# Substitutions in a minibinder against the ribonuclease P protein component

The target was the ribonuclease P protein component from the Parcubacteria group.

Target sequence: MSPVIARLSGEHNFLNIYRHGRRFKTSVAQLAYLRLKSEPTRVAVVVSKKISNLATKRNLYKRRLWACLRQQRQLLPVKGYNVIITALPAIKNLTYQELNREIEGLIAKLK

Starting binder sequence: SYFLELVKAFRKVAEREGYKATLKELELVASRVLKRHPKKVETILGNEKEAYVLFLLFYFVGDSLQ

The predicted pose of the binder on its target:
């Protein structure tokens, strides 16, 4: 059984990632990440009201992204990154398999 | 006023980064900055990197911060 993916929270952590980290954007998502020395990898998934005004729909997209992340967790570095994955509006057009492939590609950027 | 200057600064960030931000969205970001980080306003207006950082925070993360 693989370990649970640690969650990232806190405005200061998000500011630090945006200020000092790297960013990568696709048509459906944005990755922002900051390399850490030896701390556990932590992930935040962001779905803004821009994608949907309905909290139930935002939670649905958030759960789909987390499902993809858990499916791909073996590729996620156990230590060394603070990560923000942000859904862009085009994510609504993806099947689960397409989303999973996108998430795999984003995880591959963490090196 | 600082509000309009912030809206202009955040519009430049959105355009540079390829985000399709409406005027209302830019005004919301500016309003949030004025309320939550009033001491940073002059820094934001004089520093494109700081404008970029706060734009990303409030445009995407916004009310989901706790």
């Amino acid at each position: 059984m693989s370990p649970v993916i640690a969650r990232l929270s806190g405005e200061h952590n998000f500011l630090n990632i945006y200020r000092h980290g790297r960013r990568f954007k696709t048509s459906v998502a944005q990755l922002a990440y900051l390399r850490l020395k030896s701390e556990p990898t932590r992930v935040a998934v962001v779905v803004s009201k821009k994608i949907s005004n309905l909290a139930t729909k935002r939670n649905l997209y958030k759960r789909r992204l987390w499902a993809c992340l858990r499916q791909q967790r073996q590729l996620l570095p156990v230590k060394g990154y603070n990560v923000i994955i942000t859904a862009l509006p085009a994510i609504k057009n993806l099947t689960y398999q397409e989303l999973n492939r996108e998430i795999e590609g984003l995880i591959a950027k963490l090196k | 006023s600082y509000f309009l200057e912030l809206v202009k600064a955040f519009r430049k960030v959105a355009e540079r980064e390829g985000y399709k931000a409406t005027l209302k969205e830019l005004e919301l970001v500016a309003s949030r900055v004025l309320k939550r980080h009033p001491k940073k306003v002059e820094t934001i207006l004089g520093n494109e990197k700081e404008a970029y950082v706060l734009f990303l925070l409030f445009y995407f993360v916004g009310d989901s911060l706790q």

All structures and binding effects described here were predicted by computation, and none was measured in an experiment.

## Around target Leu15, Arg19 and Lys50

The first step, K40R in the binder's third helix, made the modelled interface deteriorate sharply. Binder Lys40 had sat near the like charge of target Arg19, and the variant could not be placed reliably on the target. A bulkier cation may have aggravated the repulsion, though no contacts were available to confirm this.

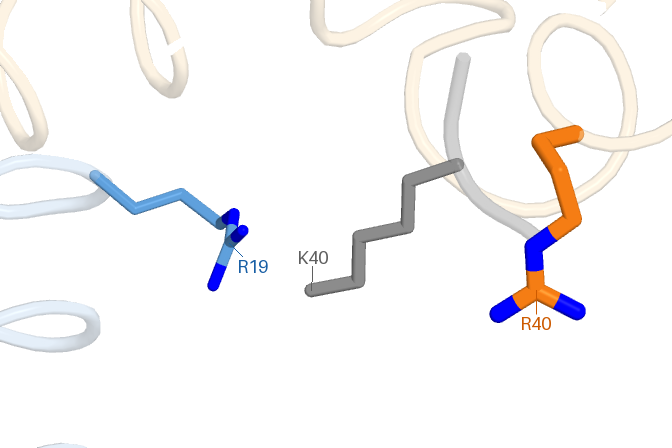
K40R overlaid on the earlier pose near target Arg19, with the old side chain in gray, the new one in orange and the target residue in blue. These views use one predicted model apiece and draw its polar contacts as dashes; the discussion ignores those that don't recur across predictions.

With L54Y, in the fourth helix, the modelled interface improved. Binder Leu54 had only grazed target Leu15, whereas the tyrosine packed against it, probably because the ring reached farther across the gap. Binder Lys40 also ceased to lie near target Arg19. This variant replaced the starting design as the template, the best design so far and the basis for further substitutions.

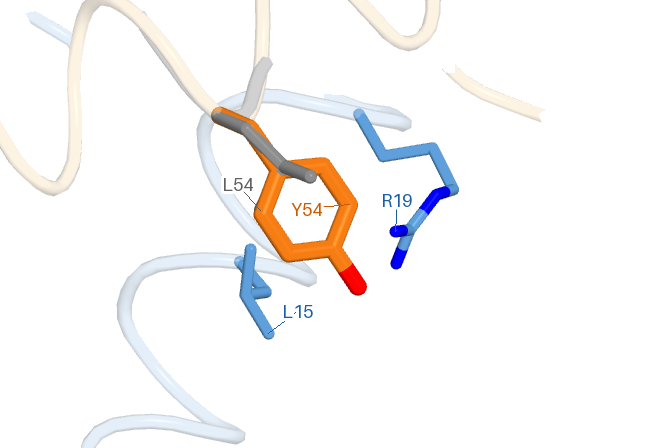
L54Y beside target Leu15 and Arg19.

E25W, in the second helix, brought a large deterioration. Binder Glu25 had rested against target Lys50 and formed a salt bridge with it. Tryptophan adds bulk and cannot supply that charge, and either change could explain why the variant had no dependable pose.

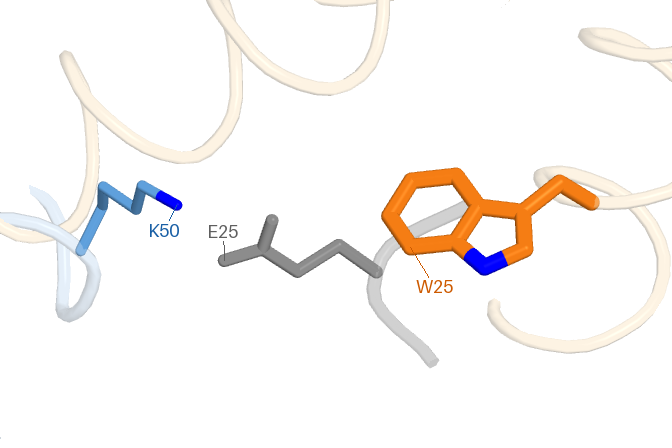
E25W overlaid on the earlier pose, with target Lys50.

The modelled interface deteriorated with K49W in the fourth helix. Tryptophan kept the hydrogen bond that binder Lys49 had made to the backbone of target Arg19, but lost the packing against that residue, and binder Val53 lost touch with target Leu15. The rigid ring presumably fitted less well than the flexible lysine.

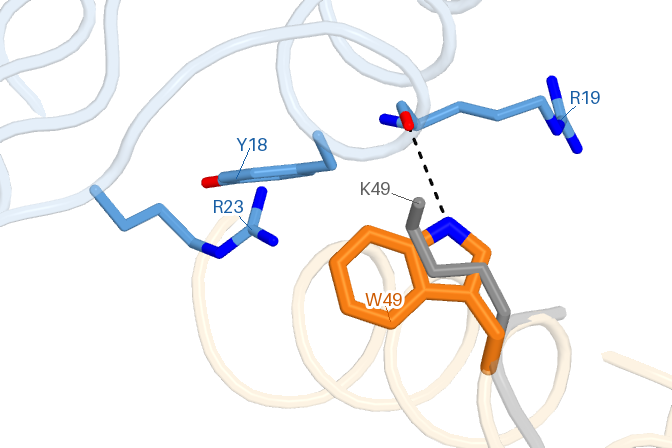
K49W among target Tyr18, Arg19 and Arg23.

The next step combined E25L with V61L, in the binder's C-terminal loop, and the modelled interface deteriorated severely. No convincing pose remained. The first substitution removed the charge that paired with target Lys50, while the second enlarged a side chain nestled against target Phe14, Tyr18 and Val46. Their effects could not be separated.

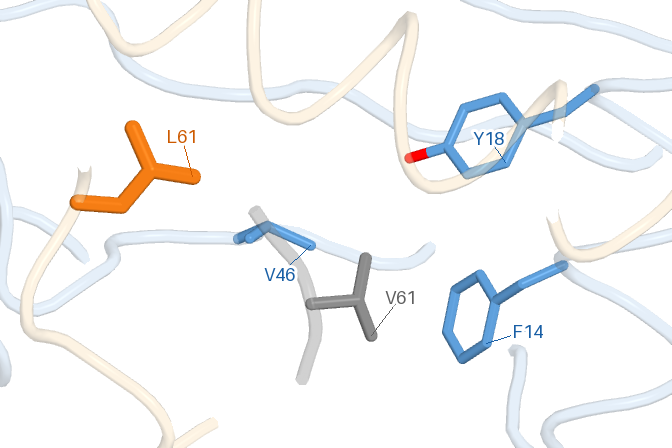
V61L overlaid on the earlier pose, with target Phe14, Tyr18 and Val46.

H37Y, in the loop after the second helix, left the modelled interface essentially unchanged. Like binder His37, the tyrosine hydrogen-bonded to target Glu11, but its ring lay against target Leu15 instead of Glu11. This looked like an even trade, and the template kept histidine.

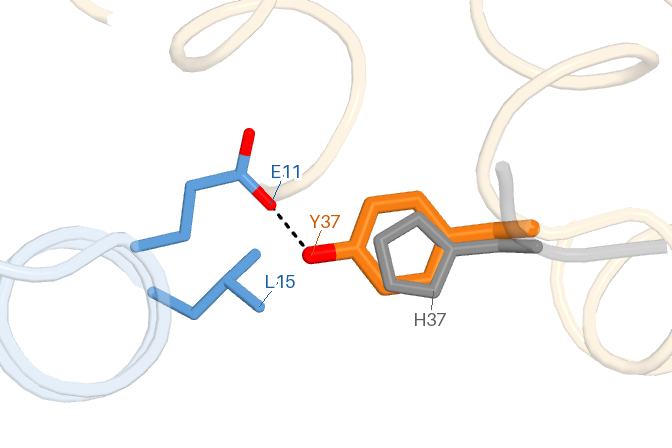
H37Y with target Glu11 and Leu15.

After K20T, in the loop following the first helix, the modelled interface held steady. Binder residue 20 hydrogen-bonded to target Lys50 through its backbone, which threonine could evidently do as well as lysine. The substitution was not carried forward.

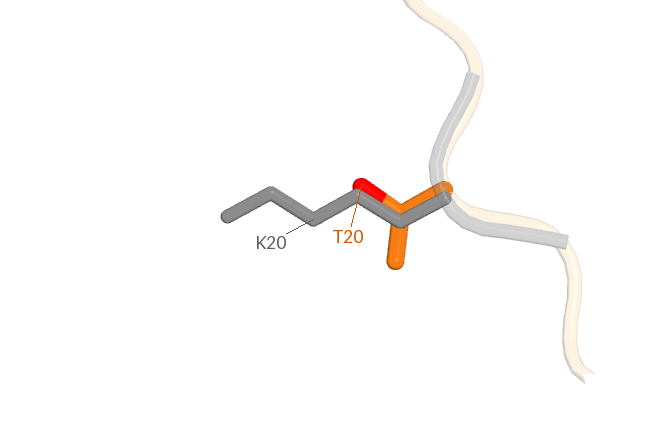
K20T, with no target residue close enough to be drawn.

Y54G caused the modelled interface to deteriorate greatly. Glycine gave up the packing on target Leu15 and made no consistent contact of its own, and it may also have loosened the fourth helix. New contacts from binder Leu57 to target Tyr18 and from binder Tyr59 to target Lys50 did not compensate. At position 54, tyrosine thus outperformed both leucine and glycine, consistent with a need to reach target Leu15.

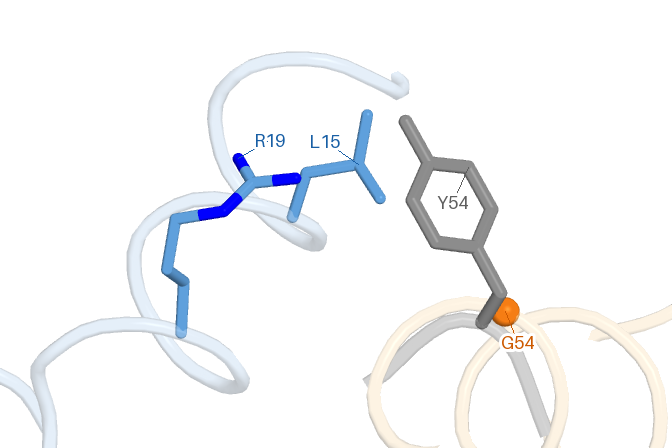
Y54G beside target Leu15 and Arg19.

Pairing K20Y with E25D produced a steep deterioration. The template had held target Lys50 through both the backbone of binder Lys20 and the side chain of binder Glu25, but the variant found no reliable placement. The ring in the loop, the shorter acid or their combination could have been responsible.

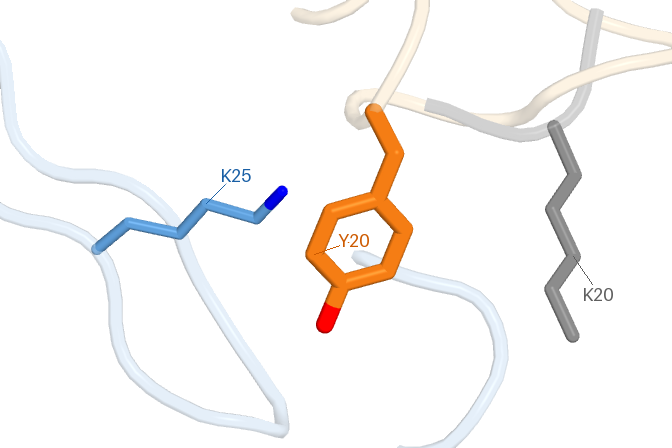
K20Y overlaid on the earlier pose, near target Lys25.

## The hydrophobic surface from target Tyr18 to Leu88

With V61P, the modelled interface improved greatly. Binder Val61 had packed against target Phe14, Tyr18 and Val46, yet proline only brushed target Val46 and Ser48. The gains lay with its neighbours: binder Tyr59 and Phe60 now packed against target Lys50, and binder Asp63 formed a salt bridge with target Lys62.

Proline restricts the backbone, so it may have set the loop in a shape that presented those neighbours better. This apparently outweighed the loss of the hydrogen bond from binder Lys20 to target Lys50 and of the packing of binder Tyr52 on target Arg23. V61P joined L54Y in the template.

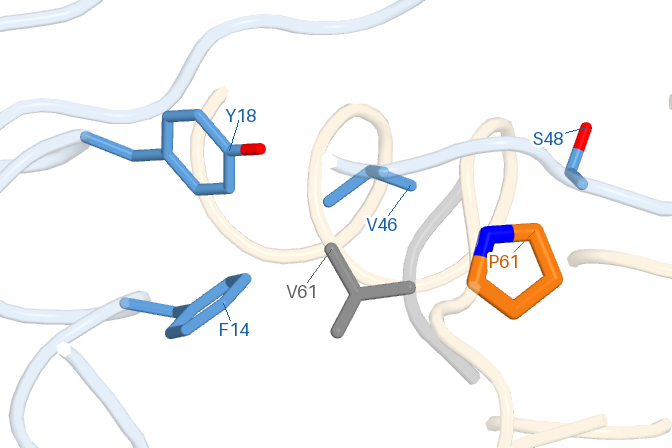
V61P with target Phe14, Tyr18, Val46 and Ser48.

A large deterioration followed V53E in the fourth helix. Binder Val53 had fitted against target Leu15, Tyr18 and Arg19. Glutamate kept only Arg19, with which it formed a salt bridge, while binder Lys49 lost its hold on that same arginine. The new ion pair was probably poor compensation for putting a charge into a largely nonpolar site.

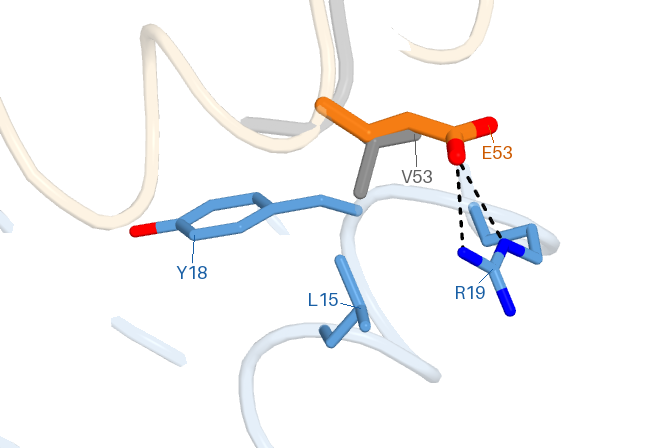
V53E facing target Leu15, Tyr18 and Arg19.

The modelled interface deteriorated sharply with F60K in the C-terminal loop. Binder Phe60 had lain against target Lys50, Thr86 and Leu88, and without it the binder had no well-defined position. Lysine likely failed both by removing the ring's packing surface and by bringing a positive charge next to target Lys50.

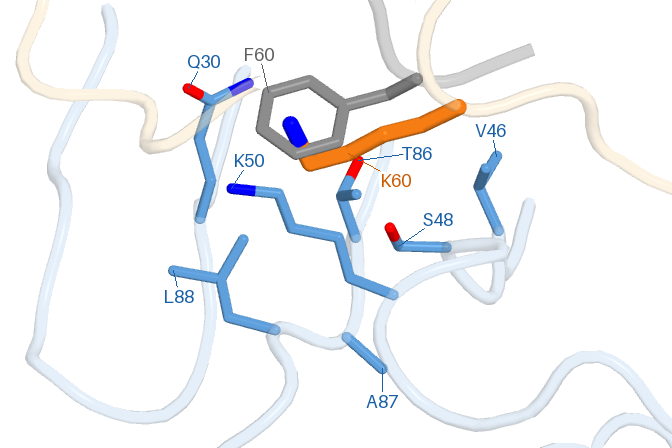
F60K overlaid on the earlier pose, with nearby target residues including Lys50, Thr86 and Leu88.

## The target's strands and their surroundings

G18Q and Y19E, made together in the binder's first loop, led to a severe deterioration. The backbone of binder Gly18 had hydrogen-bonded to target Lys25, while binder Tyr19 lay against that lysine and hydrogen-bonded to target Arg23 and Gln30. Afterwards the binder shifted, with the glutamine scarcely reaching target Lys25 and the glutamate making only a salt bridge to it. Losing either glycine's backbone freedom or the tyrosine's contacts might have done the damage.

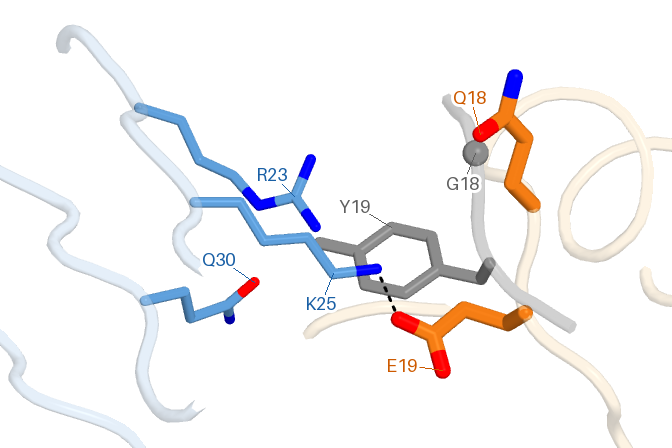
G18Q and Y19E with target Arg23, Lys25 and Gln30.

E25D on its own made no appreciable difference to the modelled interface. Aspartate preserved the salt bridge to target Lys50, suggesting that charge mattered more here than length. It also cast suspicion on K20Y in the earlier pair, although the template had changed in between. Binder Glu25 was retained.

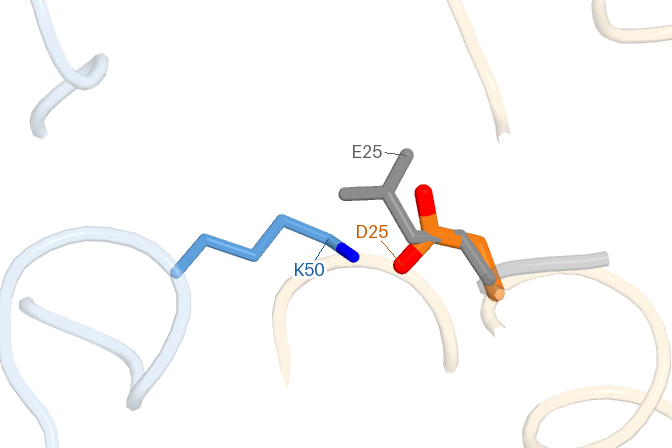
E25D beside target Lys50.

When Y52E and L57Y were introduced together in the fourth helix, the modelled interface improved. At binder position 52, a hydrogen bond to target Arg23 became a salt bridge. Binder Leu57 had touched target Glu11 and Leu15, and the larger tyrosine extended that packing to target Phe14 and Tyr18. Both changes made chemical sense, but neither was tested alone.

Nearby, binder Glu17 gained a backbone hydrogen bond to target Lys25, while binder Tyr19 lost its bond to target Arg23. Binder Lys49 lost its bond to the backbone of target Arg19 and now lay near the like charge of target Arg23. Both substitutions entered the template.

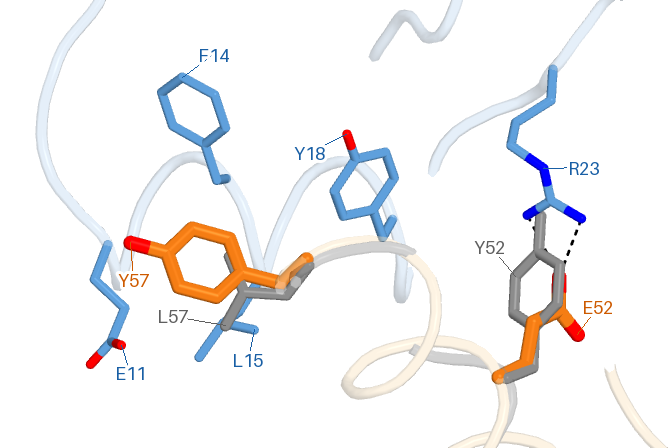
Y52E and L57Y with target Glu11, Phe14, Leu15, Tyr18 and Arg23.

Y59F, at the end of the fourth helix, left the modelled interface much as it was. Either ring packed against target Lys50, so the hydroxyl seemed dispensable. The template kept tyrosine.

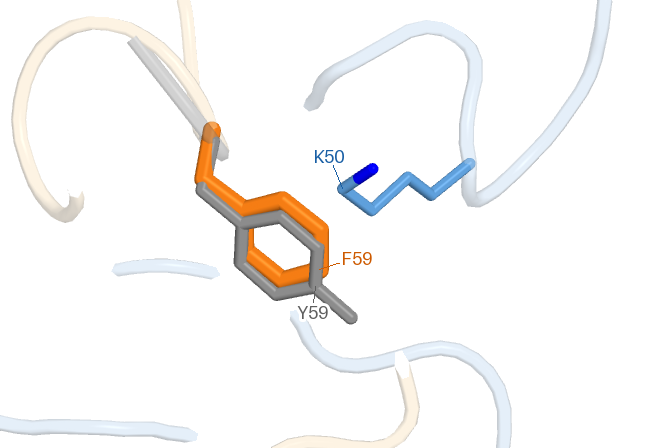
Y59F beside target Lys50.

## The interface as a whole

The best design of the series carried Y52E, L54Y, L57Y and V61P. Its modelled interface was greatly improved over the starting one and was predicted with confidence.

Final binder sequence: SYFLELVKAFRKVAEREGYKATLKELELVASRVLKRHPKKVETILGNEKEAEVYFLYFYFPGDSLQ

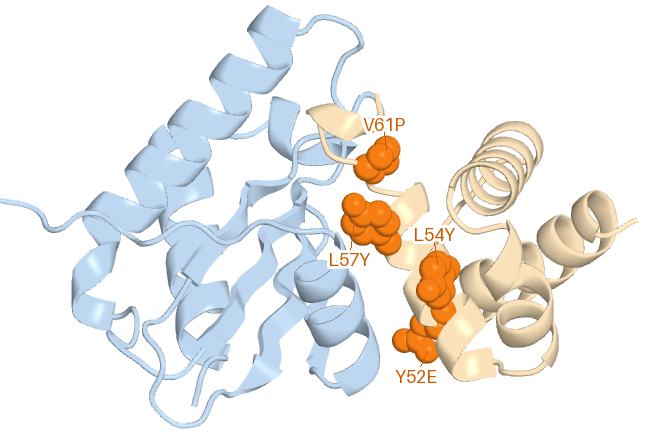
The whole final complex, with the target in pale blue, the binder in pale orange and the side chains that differ from the start as orange spheres.

The predictions favored a binder whose fourth helix covered target Phe14, Leu15 and Tyr18, with a compact nonpolar residue at position 53 and a large ring at 54. Tyrosine at 57 was favored together with an acid at 52 facing target Arg23. In the following loop, they favored phenylalanine at 60 against target Lys50, Thr86 and Leu88, and proline at 61, apparently for its effect on loop shape. Elsewhere they supported keeping an acid of either length at binder position 25, opposite target Lys50, and the binder's Gly18 and Tyr19 pair beside target Lys25 and Gln30.

H37Y, K20T and Y59F each preserved a local interaction and were tolerated without gain. The predictions disfavored arginine at binder position 40, tryptophan at 25 or 49, glycine at 54, and charge in place of the packing residues at 53 and 60. Although this face of the target was rich in lysine and arginine, the modelled salt bridges suited it best where they left the nonpolar packing intact.